Reading a nanobody interface on a bacterial DUF465 domain protein, one substitution at a time

The target is a DUF465 domain-containing protein from Bacteria, with this sequence: MANSQQLRETLLRTDEEFRRLTEQHQDLKTRLHTLSHQLSRNGTEDLEKATLKKRKLQLKDRMEEILRQRHSPTDLATIGPSI
The starting binder is a nanobody, numbered sequentially along its chain: QVQLVESGGGLVQAGGSLRLSCTASGRTSNIYALAWFRQAPGKEREFLATVFVNNNEPYYMDSVKGRFTISRDKGKNTVYLQMDSLKPEDTAVYYCTAISARGKLALYWGQGTQVTVSS

Here is the predicted structure of the unmutated complex.
């Protein structure tokens, strides 16, 4: 847990993709909070909320995948350069 | 750039069932989700359900959950809405939509198909 948080902090400083995904994830979290307090008038806000929830999960999954790839150098040695 | 064609609407008795279909064509590679809306005369459009293309995961509004089922063929851009236990208040024009995930939502709309539920 502490090792994973240290890796996150390092990636935020050094990995442009991880930083971008983190910023996008936070933006979606903020937008979803705003939408949770709005009255839908023509259904478009309800659709937006559904799509943003899905995209937020996809961003989180991608960020966790990056963490696993950077955290497990032994897996790279086992798999080799075939990827 | 996406064209949508709905079909399967018609007249049905209360308690009956209908299955709507919608086929997307054109530049379909960027479609993130396919969805159904409806609009009754004099009312605002209502979002009903969506299905996400990457894993066919459905999402339903509470108003139709348990009565309507959204699905699609894997690898195709055809979406279905199975409507069961139909009520007169389900009478509306039903619209298929396609959602692109490039930045903001870009919505494409079909022409609609009429569903009429008689009591």
């Amino acid at each position: 847990m502490a090792n994973s948080q240290q890796l996150r902090e390092t990636l935020l400083r050094t990995d442009e993709e991880f930083r971008r995904l983190t910023e996008q994830h936070q933006d979606l979290k903020t937008r979803l909070h705003t939408l949770s307090h709005q009255l839908s008038r023509n259904g478009t806000e309800d659709l937006e909320k559904a799509t943003l929830k899905k995209r937020k999960l996809q961003l989180k999954d991608r960020m966790e995948e990056i963490l696993r790839q950077r955290h497990s150098p032994t897996d790279l040695a086992t798999i080799g350069p075939s990827i | 750039q996406v064209q949508l064609v709905e079909s399967g609407g018609g007249l049905v008795q209360a308690g009956g069932s209908l299955r709507l279909s919608c086929t997307a064509s054109g530049r379909t590679s960027n479609i993130y989700a396919l969805a159904w809306f409806r609009q009754a005369p004099g009312k605002e459009r209502e979002f009903l359900a969506t299905v996400f293309v990457n894993n066919n995961e459905p999402y339903y509004m509470d108003s139709v959950k348990g009565r309507f089922t959204i699905s699609r063929d894997k690898g195709k851009n055809t979406v279905y809405l199975q409507m069961d236990s139909l009520k007169p208040e389900d009478t509306a024009v039903y619209y298929c939509t396609a959602i692109s995930a490039r930045g903001k939502l870009a919505l494409y709309w079909g022409q609609g198909t009429q569903v009429t539920v008689s009591s």
Every verdict on binding here comes from judging the interface in a predicted structure, so the structures and the outcomes alike are computed, not measured.

Problem: The first step makes two substitutions in CDR1 of the binder, Tyr32→Lys and Ala35→Phe. One swaps an aromatic side chain for a long, positively charged one; the other puts a large ring where there is only a methyl group. Does the pair help?

Solution: The pair is strongly disfavored by the calculation, and the starting design remains the working design. There, the binder's Tyr32 rests against the target's Thr51 and hydrogen-bonds to the target's Gln58, while Ala35 sits against the target's Leu47. With both changes in place, the model no longer settles on a reliable arrangement, so no new contacts can be read. A likely reason is that lysine brings positive charge near the target's Lys54 and Arg55, but the two changes came together and neither can be blamed alone.

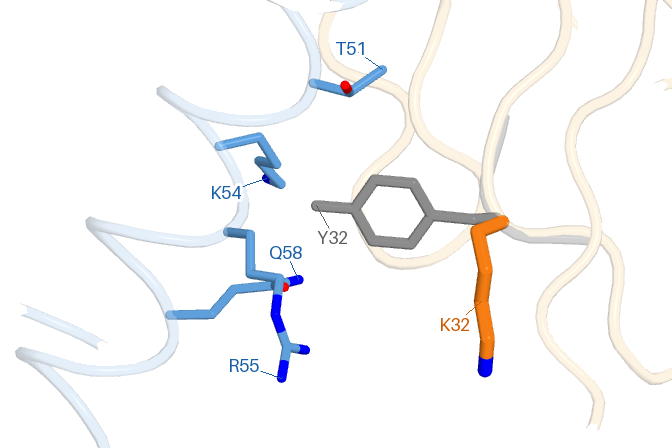
Binder substitution Tyr32→Lys laid onto the earlier design's pose, with the old side chain in gray, the new one in orange and the target's Thr51, Lys54, Arg55 and Gln58 in blue. Dashes in these pictures mark polar contacts in a single prediction; the discussion ignores those that don't recur across predictions.

Problem: Thr50 opens CDR2 of the binder. The next step is Thr50→Tyr, which trades a small side chain for a much larger aromatic one. Is there something to gain from the extra surface?

Solution: Predicted affinity is far lower, and the working design keeps Thr50. In that design the threonine touches the target's Leu47. The tyrosine variant gives no dependable placement, so what it might touch instead is unknown. The size of the new side chain is the probable difficulty: a spot that suits threonine may have no space for a bulky ring.

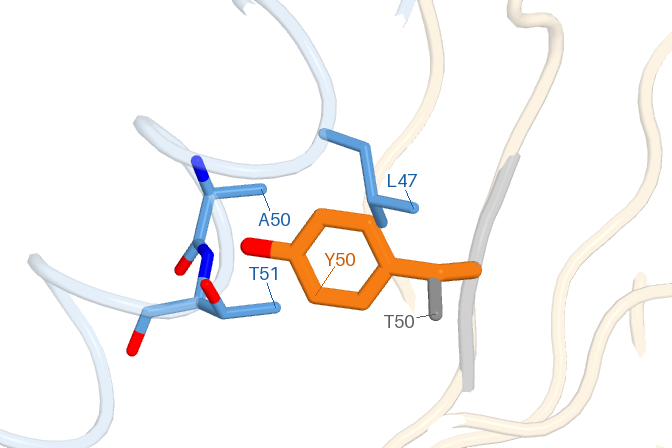
Binder substitution Thr50→Tyr laid onto the earlier design's pose, with the target's Leu47, Ala50 and Thr51.

Problem: Ile99 lies in CDR3 of the binder. This step makes the substitution Ile99→Phe, from a branched aliphatic side chain to a flat aromatic one. Both are hydrophobic. Are they interchangeable here?

Solution: The variant ranks lower, and isoleucine stays. In the working design Ile99 lies against the target's Leu47, the same leucine that Ala35 and Thr50 touch. With phenylalanine the predicted complex is too uncertain to show a replacement contact. Since hydrophobic character is kept, the larger size of phenylalanine is the likelier source of trouble, though the contacts cannot confirm it.

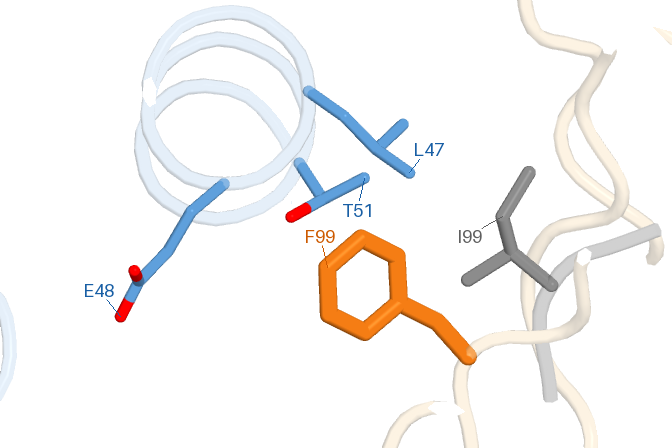
Binder substitution Ile99→Phe, with the target's Leu47, Glu48 and Thr51.

Problem: Two tyrosines change together in this step: Tyr32→Leu in CDR1 and Tyr59→Asn in CDR2. The first keeps a hydrophobic side chain but loses the ring and hydroxyl; the second replaces a ring with a small polar amide. Can the binder spare them?

Solution: The double change is computed to be unfavorable, and both tyrosines are retained. Tyr32 touches the target's Thr51 and hydrogen-bonds to its Gln58, while Tyr59 covers the target's Ala50. Neither new residue has a reliably modelled position. Leucine cannot form a side-chain hydrogen bond and asparagine offers less nonpolar surface, so both changes plausibly cost something, but the step does not show how the loss divides between them.

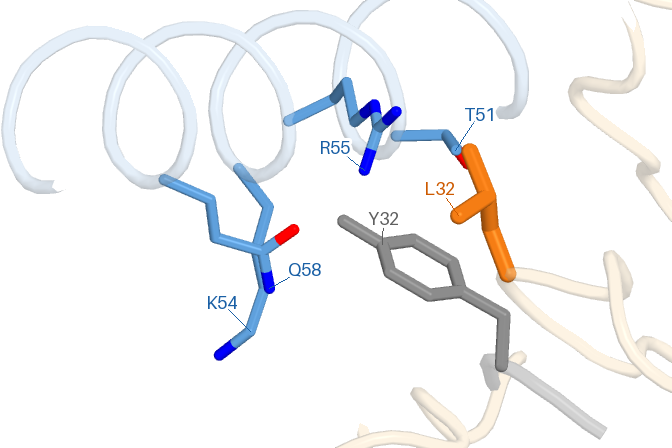
Binder substitution Tyr32→Leu, with the target's Thr51, Lys54, Arg55 and Gln58.

Problem: Asn54 sits in CDR2 of the binder, in a run of three asparagines. The step is Asn54→Ser, one polar side chain for a shorter one. Does so small a change matter?

Solution: It does: the variant ranks higher, and Ser54 joins the working design. Before the change, Asn54 has only slight contact with the target's Lys54 and Gln58. Afterwards, Ser54 hydrogen-bonds to that Gln58. The shorter polar side chain seems to fit better at this point, turning a loose approach into a defined polar contact.

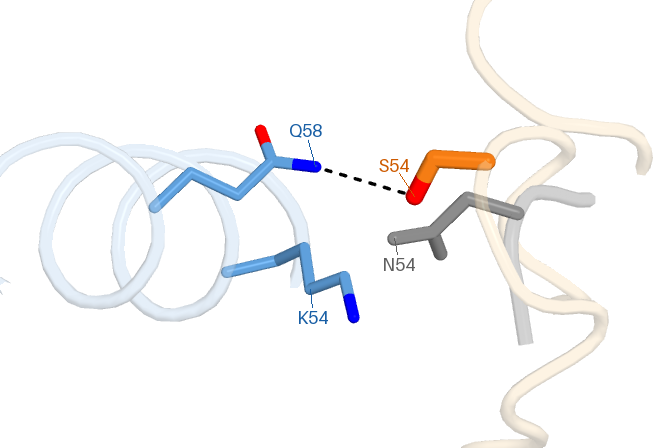
Binder substitution Asn54→Ser, with the target's Lys54 and Gln58.

Problem: Leu105, in CDR3 of the binder, is replaced by its isomer in the step Leu105→Ile. The composition is the same and only the branching differs. Will the calculation notice?

Solution: Hardly. Predicted affinity is about the same, and the working design continues with Leu105. The leucine touches the target's Thr51; the isoleucine touches Thr51 and also Leu52. Elsewhere, the hydrogen bond from the binder's Ser54 to the target's Gln58 disappears from the model. The gain and the loss may offset each other, which would suit a swap between two side chains so alike in size and character.

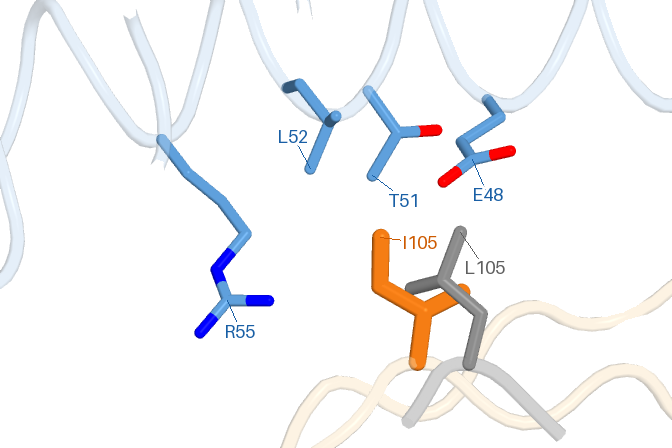
Binder substitution Leu105→Ile, with the target's Glu48, Thr51, Leu52 and Arg55.

Problem: This step pairs Ala35→Asp in CDR1 with Ser54→Ala in CDR2. One introduces a negative charge; the other removes a hydroxyl. What does the working design lose or gain?

Solution: It loses heavily: the pair ranks far lower, and neither change is carried forward. In the working design, Ala35 lies against the target's Leu47 and Ser54 hydrogen-bonds to the target's Gln58. The variant has no trustworthy modelled interface to compare. A charged aspartate is a poor match for a leucine, and alanine's side chain cannot hydrogen-bond, so either change could contribute; the step leaves their shares unresolved.

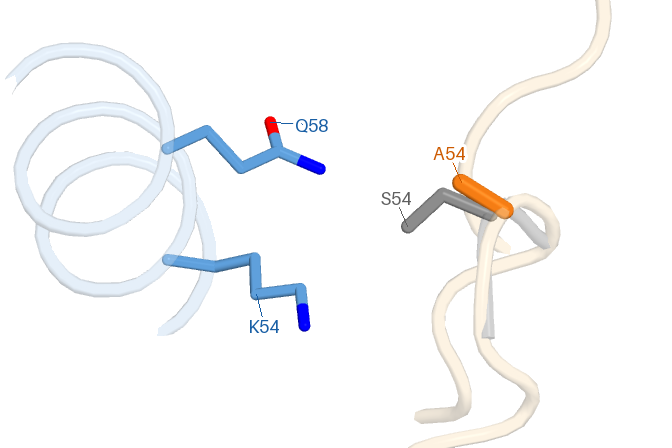
Binder substitution Ser54→Ala laid onto the earlier design's pose, with the target's Lys54 and Gln58.

Problem: CDR3 position 99 of the binder is tried again, this time with Ile99→Arg. The side chain becomes long and positively charged. Could it find a partner on the target?

Solution: The substitution is strongly disfavored by the calculation, and Ile99 stays in the working design. The contact at stake is again the one with the target's Leu47. No dependable position emerges for the arginine, so no new partner can be named. Putting a charge where the binder meets a leucine is the plausible fault, and arginine is also much bulkier than isoleucine.

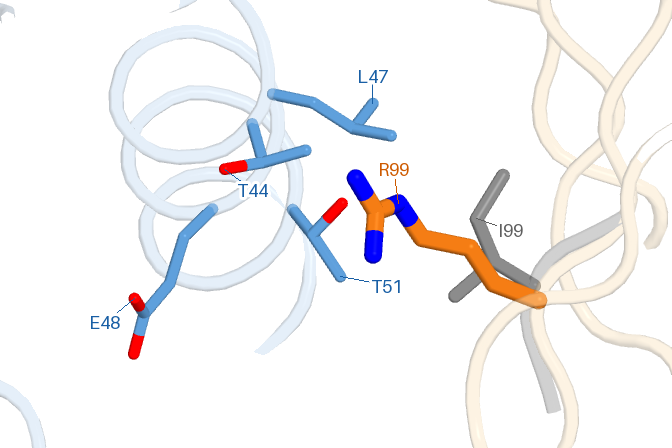
Binder substitution Ile99→Arg laid onto the earlier design's pose, with the target's Thr44, Leu47, Glu48 and Thr51.

Problem: Two substitutions come together: Asn55→Asp in CDR2 and Lys104→Arg in CDR3. The first turns a neutral amide into an acid; the second exchanges one positively charged side chain for another. How does the pair fare?

Solution: Predicted affinity is much higher, and both changes enter the working design. Asn55 hydrogen-bonds to the target's Lys54, whereas Asp55 forms a salt bridge with it. Position 104 has no lasting contact with the target before or after. The modelled contact between the binder's Leu107 and the target's Thr44 is lost, yet the design still improves. Opposite charges meeting at Lys54 offer a sensible explanation, but Lys104→Arg was not tested separately, so the credit is not fully settled.

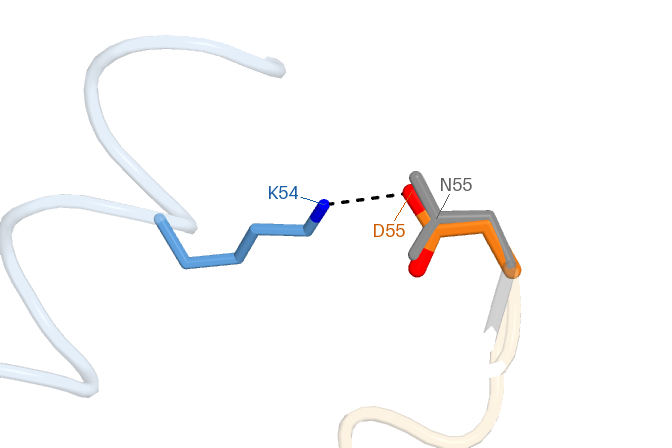
Binder substitution Asn55→Asp, with the target's Lys54.

Problem: Ala101 is a small residue in CDR3 of the binder. The step Ala101→Leu gives it a larger hydrophobic side chain. Is there space for it?

Solution: The change is favored by the calculation, and Leu101 is carried forward. Alanine only grazes the target's Arg55, while leucine lies against both Thr51 and Arg55. The binder's Tyr32 also gains contact with the target's Lys54. The extra nonpolar surface appears to fill space that alanine leaves unused.

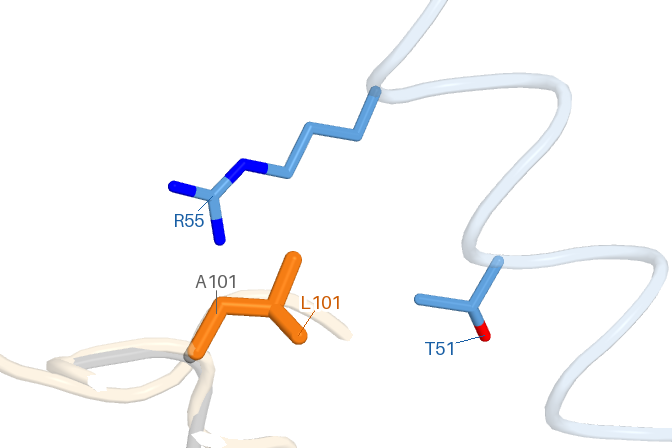
Binder substitution Ala101→Leu, with the target's Thr51 and Arg55.

Problem: Leu105 in CDR3 is revisited with Leu105→Phe, which adds an aromatic ring. Does a larger hydrophobic side chain do more here?

Solution: Not noticeably: the variant ranks level with the working design, which keeps its leucine. Leu105 now touches the target's Glu48 and Thr51, and Phe105 touches those two plus Leu47. The added contact brings no clear predicted benefit, and the contacts do not say why. The position seems tolerant of hydrophobic side chains of different shapes.

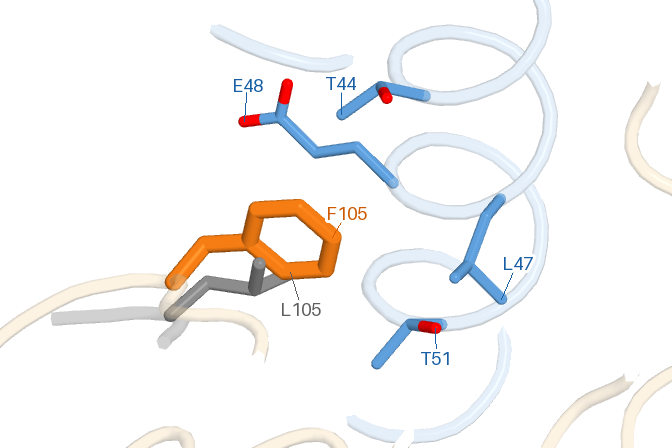
Binder substitution Leu105→Phe, with the target's Thr44, Leu47, Glu48 and Thr51.

Problem: This step combines Phe52→Thr in CDR2 with Leu101→Tyr in CDR3. One aromatic ring is removed and another is added elsewhere. Is that an even trade?

Solution: The combination is computed to be unfavorable, and the working design keeps Phe52 and Leu101. Phe52 covers the target's Thr51 and Lys54; Thr52 reaches only Lys54. Leu101 touches Thr51 and Arg55; Tyr101 touches Leu52 and Arg55. Contacts from the binder's Tyr32 to the target's Lys54, and from Ala35 to Leu47, are lost too. Threonine's smaller surface may be part of the cost, but the two changes cannot be separated.

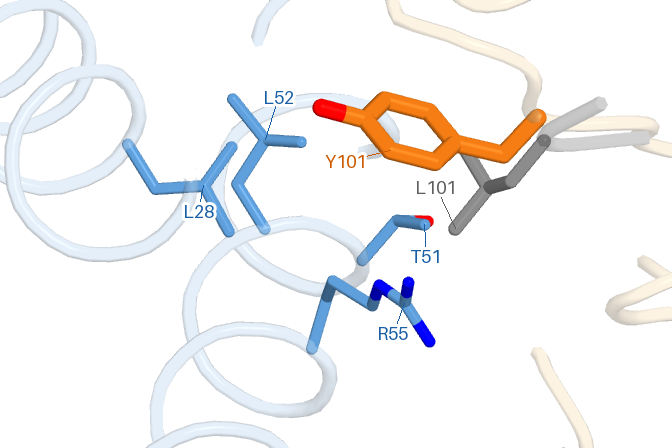
Binder substitution Leu101→Tyr, with the target's Leu28, Thr51, Leu52 and Arg55.

Problem: Two neighbors in CDR2 of the binder change at once, Ser54→Val and Asp55→Ser. A hydroxyl gives way to a hydrocarbon, and a charge to a neutral hydroxyl. Can the loop absorb both?

Solution: The double variant ranks lower, and Ser54 and Asp55 remain. Ser54's hydrogen bond to the target's Gln58 vanishes, and Val54 finds no stable contact in its place. Asp55's salt bridge with the target's Lys54 shrinks to a slight touch from Ser55. Tyr32 also loses its contact with that lysine. Losing polar and charged partners together plausibly explains the drop, without showing which loss matters more.

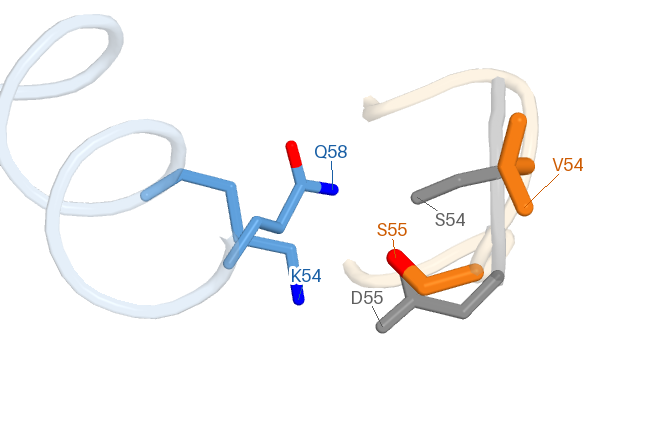
Binder substitutions Ser54→Val and Asp55→Ser, with the target's Lys54 and Gln58.

Problem: The next pair is Phe52→Asp in CDR2 and Ile99→Ser in CDR3. Two hydrophobic side chains become polar, one of them negatively charged and close to the target's Lys54. Does the new charge pay its way?

Solution: Predicted affinity is far lower, and neither change is kept. Asp52 does form a salt bridge with the target's Lys54, but the contact Phe52 makes with Thr51 is gone. Ser99 has only a faint contact with Leu47, although the binder's Leu105 now reaches that leucine. Tyr32 loses its contacts with Thr51 and Lys54 and its hydrogen bond to the backbone of Arg55. A new salt bridge apparently does not make up for so much lost surface, though the pair's effects stay entangled.

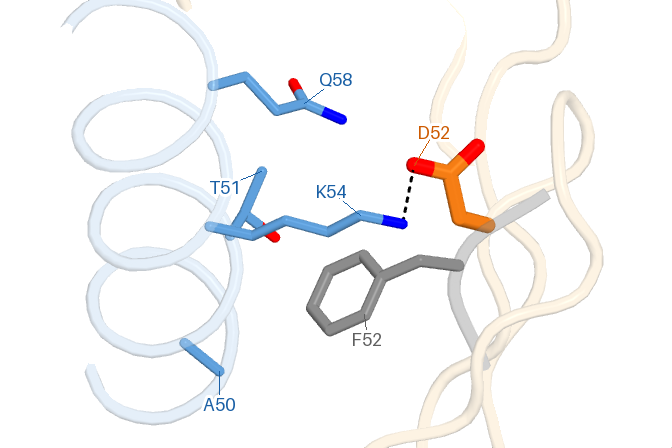
Binder substitution Phe52→Asp, with the target's Ala50, Thr51, Lys54 and Gln58.

Problem: Tyr59 in CDR2 of the binder is changed alone in the step Tyr59→Pro. A large aromatic side chain becomes a compact, rigid one. How much rests on the tyrosine?

Solution: A great deal, it seems: the variant ranks far lower, and Tyr59 stays. Tyrosine covers the target's Ala50, while proline makes no stable contact with the target. Two nearby contacts go as well: the salt bridge between the binder's Glu57 and the target's Lys54, and the contact between Met61 and Asp46. Loss of the aromatic surface is one likely cause, and proline's rigidity may also disturb the surrounding strand or loop.

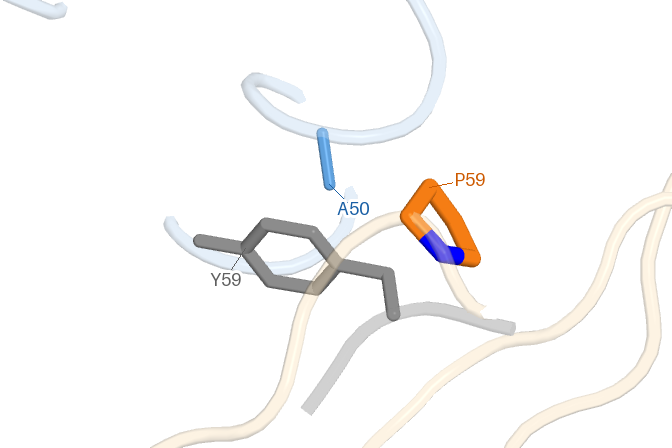
Binder substitution Tyr59→Pro, with the target's Ala50.

Problem: Tyr32 in CDR1 is now tested by itself with Tyr32→Pro. The ring and the hydroxyl both go. Can the rest of the working design compensate?

Solution: It cannot, according to the prediction: the change is strongly disfavored, and Tyr32 is retained. In the working design this tyrosine touches the target's Thr51, Lys54, Arg55 and Gln58, and hydrogen-bonds to Gln58 and to the backbone of Arg55. Pro32 keeps no stable contact. The binder's Phe52 gains one with the target's Ala50, but that is little in exchange. Proline has neither the aromatic surface nor the hydroxyl, which fits the size of the loss.

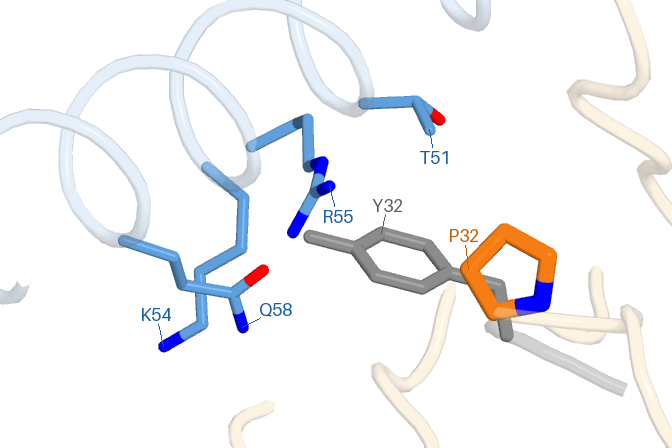
Binder substitution Tyr32→Pro, with the target's Thr51, Lys54, Arg55 and Gln58.

The overall best is therefore the design that first carries Leu101, together with Ser54, Asp55 and Arg104. It ranks far higher than the starting design, and its interface is modelled with confidence. Its sequence is: QVQLVESGGGLVQAGGSLRLSCTASGRTSNIYALAWFRQAPGKEREFLATVFVSDNEPYYMDSVKGRFTISRDKGKNTVYLQMDSLKPEDTAVYYCTAISLRGRLALYWGQGTQVTVSS

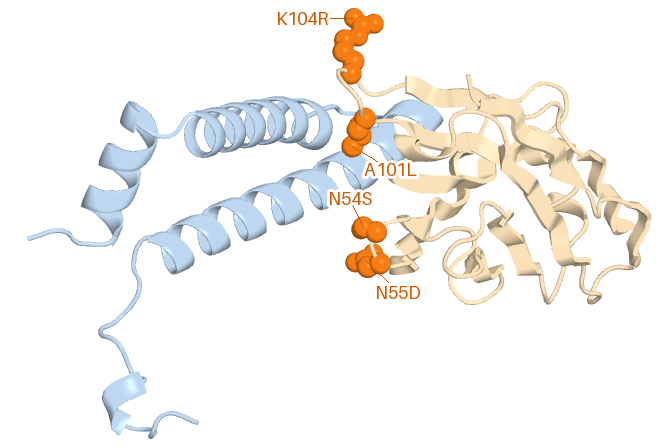
The whole final complex, with the target in pale blue, the binder in pale orange and the side chains that differ from the start as orange spheres.

What does this target want from a binder? Around its Leu47, the predictions favor a close hydrophobic fit. Isoleucine at binder position 99 does better than phenylalanine or arginine, and threonine at 50 does better than tyrosine. Alanine at 35 is the safe choice, though its replacements were only tried alongside other changes.

Along the target's Thr51, Lys54, Arg55 and Gln58, the predictions favor a tyrosine at binder position 32, which combines aromatic surface with hydrogen bonding. Leucine at 101 adds useful nonpolar surface. Phenylalanine at 52 also looks valuable, but only paired changes tested it. Position 105 accepts leucine, isoleucine or phenylalanine about equally.

Lys54 of the target invites negative charge, and aspartate at binder position 55 appears to supply it well, with the caveat that it arrived alongside Arg104. Serine at 54 suits Gln58, and tyrosine at 59 suits Ala50.

The predictions advise against bulk or charge beside Leu47, against giving up the tyrosines at 32 and 59, and against trading hydrophobic cover for one more salt bridge.